# Design review: a nanobody against a BON domain-containing protein

The target was a BON domain-containing protein from a Bryobacteraceae bacterium, and the binder was a 113-residue nanobody (VHH).

Target sequence: MRSLTVLLLGAALSTGVAAQSSDDGRITDEVRRRLAGDPDVKCGACEVDTVNGIVTIRGTVDKEKFRAKAEKLAKKVKGVKGITNELKVKNPL

Starting nanobody: QVQLQESGGGLVQPGGSLRLSCAASGTLSSKYDLGWYRQAPGKERELVASIYPTGRTSYAESVEGRFTISRDNVKNTLYLQMNSLKPEDTAMYYCRDSETDSWGQGTQVTVSS

Predicted complex (target, then binder):
Amino acid sequence: MRSLTVLLLGAALSTGVAAQSSDDGRITDEVRRRLAGDPDVKCGACEVDTVNGIVTIRGTVDKEKFRAKAEKLAKKVKGVKGITNELKVKNPL
Amino acid sequence: QVQLQESGGGLVQPGGSLRLSCAASGTLSSKYDLGWYRQAPGKERELVASIYPTGRTSYAESVEGRFTISRDNVKNTLYLQMNSLKPEDTAMYYCRDSETDSWGQGTQVTVSS
Repeated sequence: MRSLTVLLLGAALSTGVAAQSSDDGRITDEVRRRLAGDPDVKCGACEVDTVNGIVTIRGTVDKEKFRAKAEKLAKKVKGVKGITNELKVKNPL
Repeated sequence: QVQLQESGGGLVQPGGSLRLSCAASGTLSSKYDLGWYRQAPGKERELVASIYPTGRTSYAESVEGRFTISRDNVKNTLYLQMNSLKPEDTAMYYCRDSETDSWGQGTQVTVSS
């Protein structure tokens, strides 16, 4: 009677829960540090999240080239498997 | 490296529509953003639309509600549907794969009466 729950857990492995890697916390901290410390990006208030090696960056930068630089800085962190770059340019000129 | 080629640009009247295509020689990234950028004469290149690894999309404020980014993984192609075009949309349009930092050659969009 309760065996159905075990089978549903097996089937649910592909569907309802984002897996966290053991390294996501370190990646987040290192990305945050690199973004906050960069004199161009200056992203101390930027949000950084990592799920299974995929880094999401949100916030605002001054120029498109700084948005691109933030992505390059994050790519350098060991363990990064992908990036979702949601930074906005507050002064597009 | 993935080679990208834009097409679908042209001359169109204000209020018109165009669909840009970006064909890739290899597999477009599933782990990094794909995006459309534009550059008008005398201006910096700006991000117009992004599609993220999650499938979510994001748009520049100036094009939100008028432009739609999409991808076709079977055809290995990125699209930009541009509706309600305005003269200020006139620019060279580029696609980009953020994983390889690959850019296309660009396709010209000109909105003029």

The site on the target had a charged helical part, formed by Glu64, Arg67, Glu71 and Lys75, and a strand part, formed by Ile54 and the stretch from Gly82 to Asn85. The loop residues Lys81, Glu86 and Lys88 flanked that stretch. The nanobody met the strand mainly through its CDR1 and CDR2 loops, and the helix mainly through CDR3 and its framework residue Tyr37. Numbering here is sequential along each chain and follows no antibody scheme.

All structures and effects on binding came from computed models of the complex, and none was measured. Each design was compared with its parent, the best sequence up to that point.

## 1. Asp33Thr

A quick pass on Asp33Thr, in CDR1, predicted that it hurt binding. In the parent, Asp33 lay against target Thr84 and hydrogen-bonded to the backbone of target Asn85. Threonine branches close to the main chain and has no carboxylate, so it may have suited this spot less well, but the complex was too uncertain to show its contacts. Asp33 stayed.

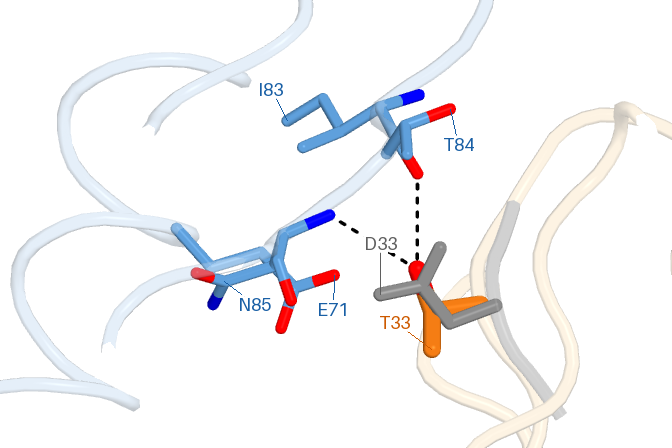
Asp33Thr is shown with the old side chain in gray, the new one in orange, and target Glu71, Ile83, Thr84 and Asn85 in blue. The close-ups each come from a single predicted structure, whose polar contacts are dashed; the text follows the consensus of the predictions, so the two can differ.

## 2. Tyr52Ser

The sequence containing Tyr52Ser, in CDR2, was predicted to bind the target far more loosely. The parent's tyrosine rested on target Thr84 and Glu86, whereas the serine design could not be placed reliably. Serine keeps a hydroxyl but gives up the ring, which suggested that the size and packing surface of tyrosine mattered here. The edit was dropped.

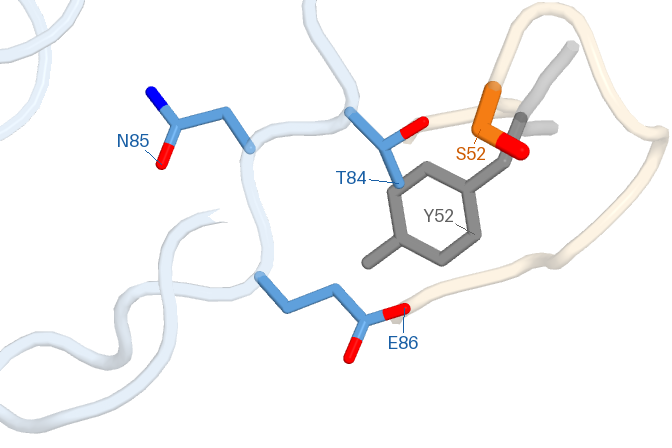
Tyr52Ser is shown with target Thr84, Asn85 and Glu86.

## 3. Tyr32Phe

Predicted affinity after Tyr32Phe, in CDR1, stood above that of the parent. Both rings sat against target Lys75, Lys81, Gly82 and Ile83, between the helix and the strand. Elsewhere, binder Tyr37 gained a hydrogen bond to target Glu64. The hydroxyl at position 32 thus seemed dispensable, though the unchanged local contacts did not explain the gain. This design became the parent.

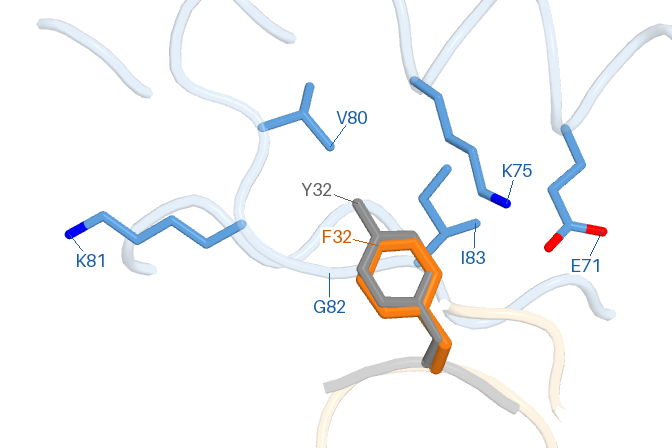
Tyr32Phe is shown with target Glu71, Lys75, Val80, Lys81, Gly82 and Ile83.

## 4. Phe32Arg

Phe32Arg left the nanobody a far weaker binder in the prediction. Phenylalanine had nestled against target Lys75, Lys81, Gly82 and Ile83, and no trustworthy arrangement emerged with arginine. Losing the ring probably cost packing, and a positive charge between two lysines may have added repulsion. Phe32 was retained.

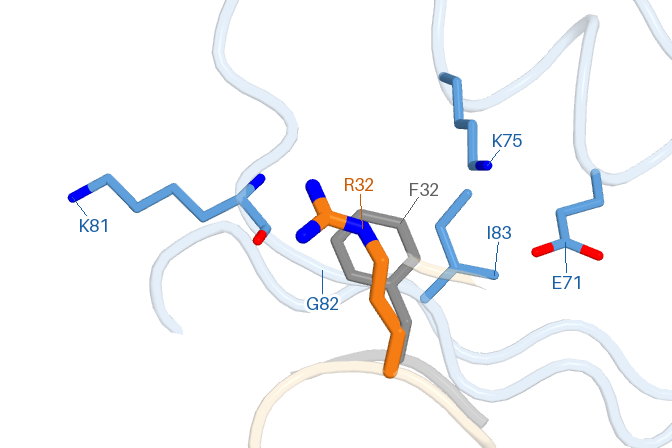
Phe32Arg is laid onto the parent's pose beside target Glu71, Lys75, Lys81, Gly82 and Ile83.

## 5. Asp33Thr

Asp33Thr, now made on the Phe32 parent, seemed to hurt predicted binding severely. Aspartate had touched target Thr84 and Asn85 and hydrogen-bonded to the Asn85 backbone. Threonine lost that packing but bonded to the backbones of target Ile83 and Asn85, with a main-chain bond to Ile83 as well.

Elsewhere, binder Leu47 met target Arg67, binder Asp101 formed a salt bridge with target Lys75, and binder Arg56 was no longer near the like charge of target Arg58. These apparently favorable changes did not explain the result, a reminder that more contacts need not mean a better interface. The edit was discarded.

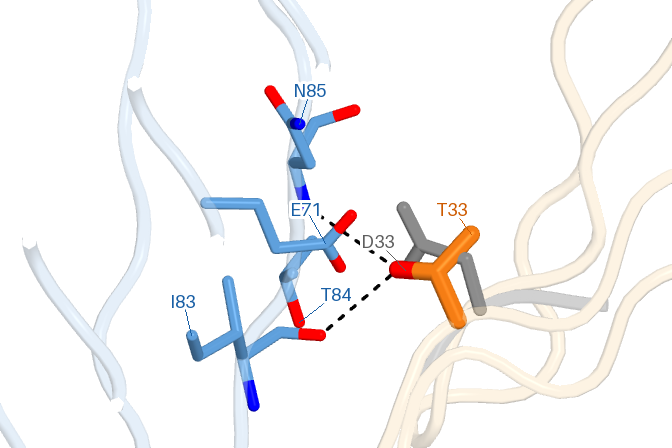
Asp33Thr is shown with target Glu71, Ile83, Thr84 and Asn85.

## 6. Lys31Asn

The sequence containing Lys31Asn, in CDR1, was predicted to bind more tightly. In this parent, Lys31 leaned on target Lys81, whereas asparagine lay against target Ile54. Both made a main-chain hydrogen bond with the backbone of target Ile83. A short, neutral side chain may have helped by removing a positive charge from beside the target lysine. Asn31 was carried forward with Phe32.

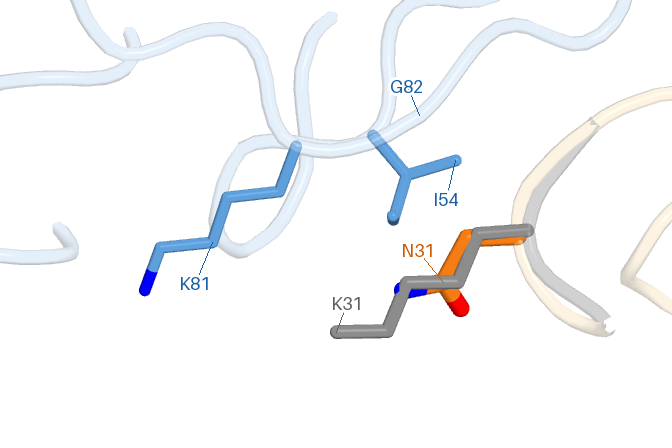
Lys31Asn is shown with target Ile54, Lys81 and Gly82.

## 7. Asn31His

Computed affinity after Asn31His stood below that of the parent. Histidine kept both the contact with target Ile54 and the backbone pairing with target Ile83, so the contacts offered no explanation. Its bulkier ring may simply have fitted less comfortably than the small amide. Asn31 stayed.

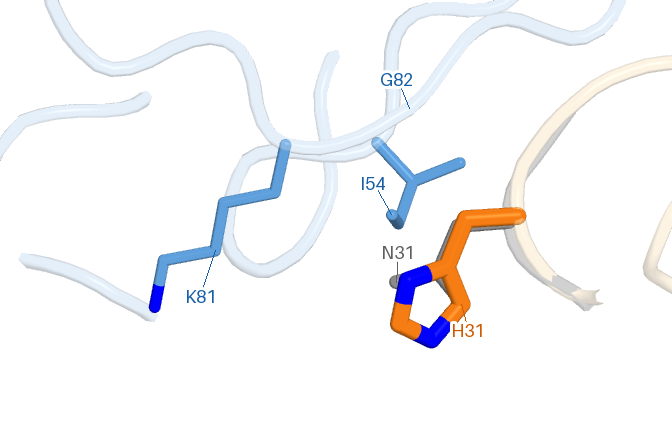
Asn31His is shown with target Ile54, Lys81 and Gly82.

## 8. Ser98Ala

Ser98Ala, in CDR3, left the nanobody a stronger predicted binder. Serine had hydrogen-bonded to target Glu71 and, through its backbone, to target Lys75. Alanine kept only the backbone bond, and binder Asp33 now sat near the like charge of Glu71. Neither change accounted for an improvement, although a small nonpolar side chain may have been easier to bury than a hydroxyl. Ala98 joined Asn31 and Phe32 in the parent.

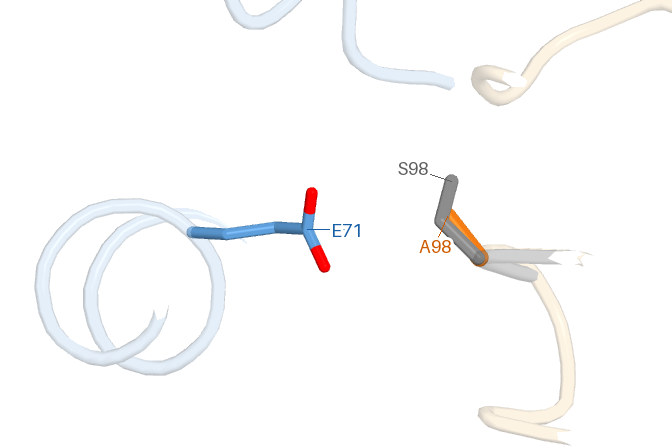
Ser98Ala is shown with target Glu71.

## 9. Ala98Asn

A quick pass on Ala98Asn predicted a loss of binding strength. Asparagine preserved alanine's backbone bond to target Lys75 and added both packing and a hydrogen bond with target Glu71. However, binder Arg96 lost its salt bridge to that same glutamate. The amide may have competed with the arginine, trading a charge pair for a less valuable contact. Ala98 was kept.

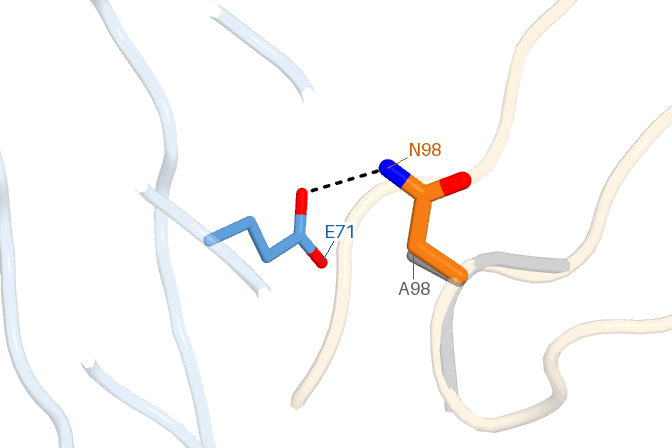
Ala98Asn is shown with target Glu71.

## 10. Tyr52Phe

The sequence containing Tyr52Phe was predicted to bind about as tightly as the parent. Phenylalanine covered target Thr84 and Glu86 just as tyrosine had. Taken with the serine design, this suggested that the ring did the work and the hydroxyl added little. The parent kept Tyr52.

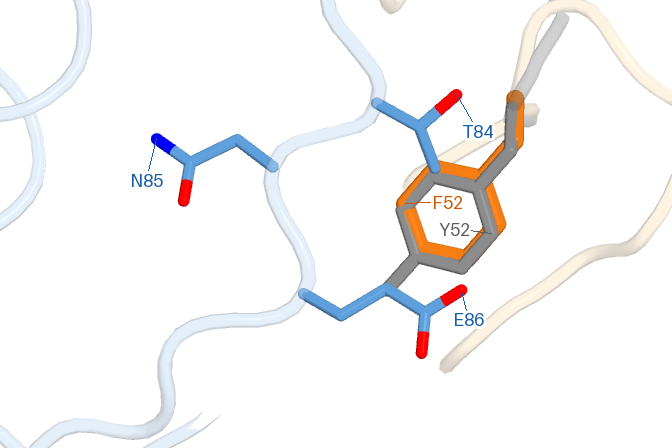
Tyr52Phe is shown with target Thr84, Asn85 and Glu86.

## 11. Phe32Tyr

Expected affinity after Phe32Tyr stood roughly level with that of the parent. Either ring touched target Lys75, Lys81, Gly82 and Ile83. Binder Asn31 gained a hydrogen bond to the Lys81 backbone, and binder Arg96 was no longer close to the like charge of Lys75.

The earlier advantage of phenylalanine therefore did not reappear with Asn31 and Ala98 present, so the preference between the rings may have depended on the surrounding sequence. Phe32 remained.

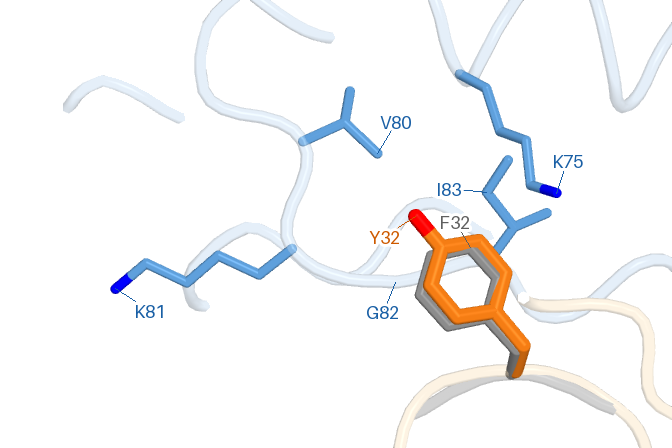
Phe32Tyr is shown with target Lys75, Val80, Lys81, Gly82 and Ile83.

## 12. Tyr52Arg

Tyr52Arg left the nanobody a much weaker binder as modelled. Tyrosine had lain across target Thr84 and Glu86, while the arginine design gave no dependable complex. Arginine might look like a good partner for Glu86, but binder Arg56 already paired with it in the parent. A flexible, charged chain was probably a poor substitute for the aromatic face, and the edit was dropped.

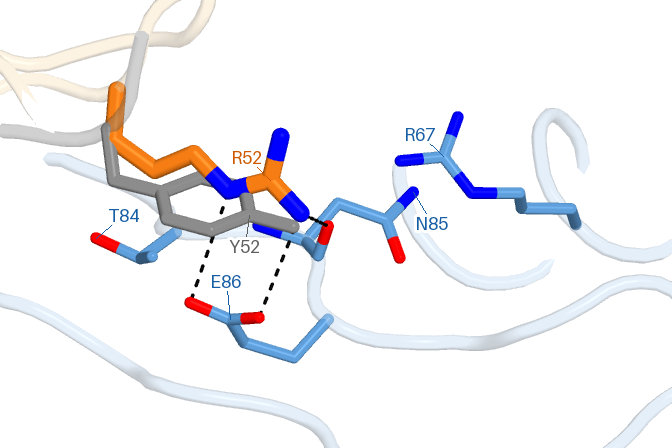
Tyr52Arg is shown with target Arg67, Thr84, Asn85 and Glu86.

## 13. Ala98Pro

Ala98Pro seemed to do great harm to predicted binding. Proline kept the backbone bond to target Lys75 and added contact with target Glu71. Binder Asp33 gained a main-chain bond with target Ile83, binder Tyr37 touched target Glu64, and binder Arg96 was no longer near Lys75. None of this explained the loss. Proline restricts backbone geometry and removes an amide hydrogen, so it may have strained CDR3. Ala98 stayed.

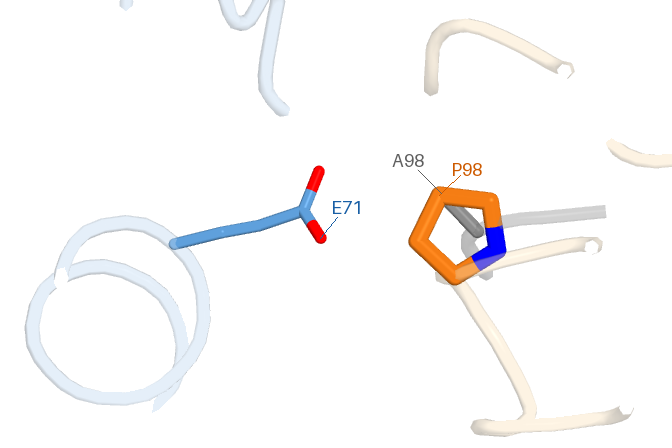
Ala98Pro is shown with target Glu71.

## 14. Phe32Ser

The sequence containing Phe32Ser was predicted to bind far more loosely. The parent's ring had occupied the space against target Lys75, Lys81, Gly82 and Ile83, and with serine the nanobody's placement became uncertain. A small neutral residue and a long charged one had both fared badly here, pointing to lost aromatic packing as the likely shared cause. The parent was unchanged.

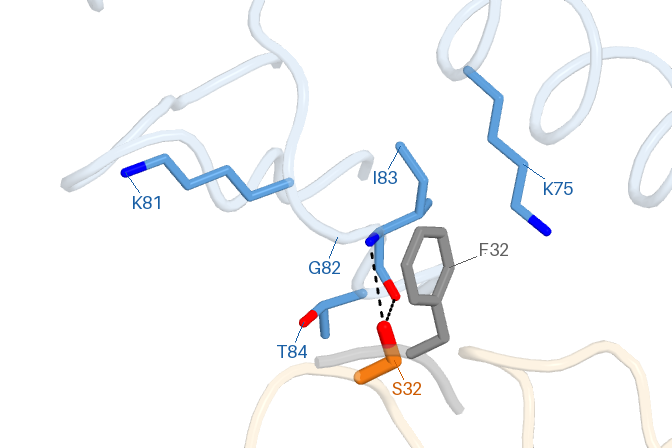
Phe32Ser is shown with target Lys75, Lys81, Gly82, Ile83 and Thr84.

## 15. Asp33Tyr

Predicted affinity after Asp33Tyr stood far below that of the parent. Aspartate had touched target Thr84 and bonded to the backbone of target Asn85, despite lying near negatively charged target Glu71. Tyrosine removed the like charge but yielded no reliable binding geometry. A large ring probably could not reproduce aspartate's close polar fit against the strand. Asp33 was retained.

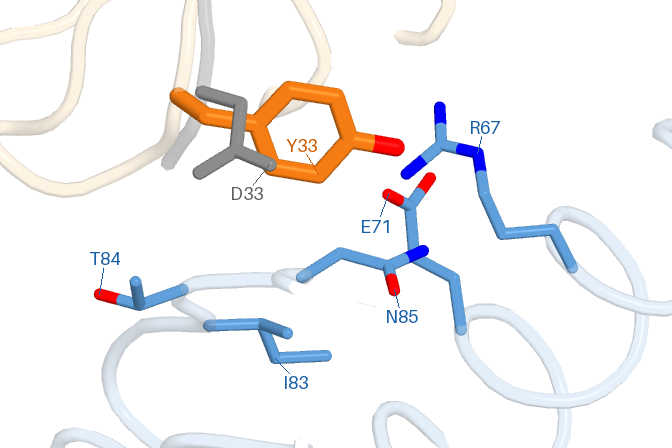
Asp33Tyr is laid onto the parent's pose beside target Arg67, Glu71, Ile83, Thr84 and Asn85.

## 16. Asp33Phe

Asp33Phe left the nanobody a far weaker predicted binder. Its complex was too uncertain to show what replaced aspartate's contacts with target Thr84 and Asn85, but a phenylalanine side chain cannot supply the same hydrogen bond. Together with threonine and tyrosine, it suggested that the short carboxylate was worth more than relief from the nearby charge of target Glu71. The edit was not kept.

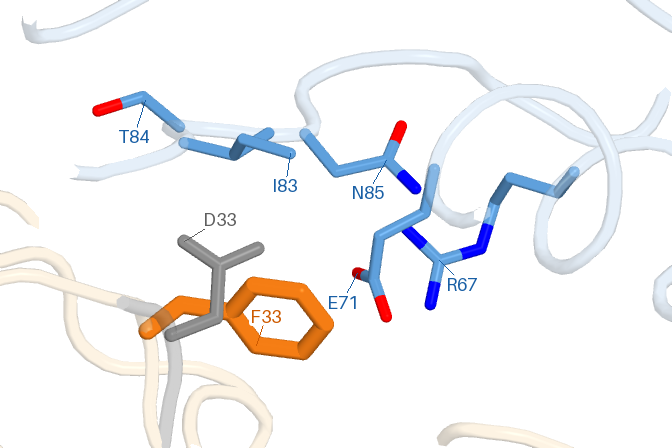
Asp33Phe is laid onto the parent's pose beside target Arg67, Glu71, Ile83, Thr84 and Asn85.

## The final design

The best design carried Lys31Asn + Tyr32Phe + Ser98Ala. It was predicted to bind far better than the starting nanobody, and its interface was modelled with confidence.

Final sequence: QVQLQESGGGLVQPGGSLRLSCAASGTLSSNFDLGWYRQAPGKERELVASIYPTGRTSYAESVEGRFTISRDNVKNTLYLQMNSLKPEDTAMYYCRDAETDSWGQGTQVTVSS

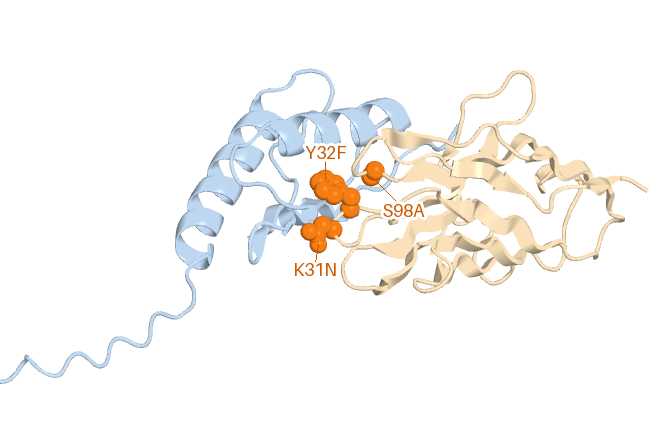
The whole final complex is shown with the target in pale blue, the binder in pale orange, and the side chains of Lys31Asn + Tyr32Phe + Ser98Ala as orange spheres.

## What this target wants from a binder

Along the target strand, the predictions favored aromatic rings at binder positions 32 and 52, the first against target Lys75 and Lys81 to Ile83, the second over target Thr84 and Glu86. Phenylalanine matched or bettered tyrosine at 32, and either served at 52. Binder position 33 did best as aspartate, bonded to the backbone of target Asn85. At binder position 31, whose main chain paired with target Ile83, asparagine was preferred to lysine or histidine.

At the helix, the predictions favored a small alanine at binder position 98, with binder Arg96 free to pair with target Glu71. The final model also joined binder Tyr37 to target Arg67, binder Pro53 to target Thr84, binder Arg56 to target Glu86, binder Ser58 to target Lys88, and the backbone of binder Glu99 to target Lys75. Like Arg96, these binder residues were never edited, so their importance remained untested.

The predictions argued against serine or arginine at binder positions 32 and 52, threonine or a ring at 33, and asparagine or proline at 98. Overall, they favored preserving the two aromatic contacts and the compact residues around them over adding hydrogen bonds.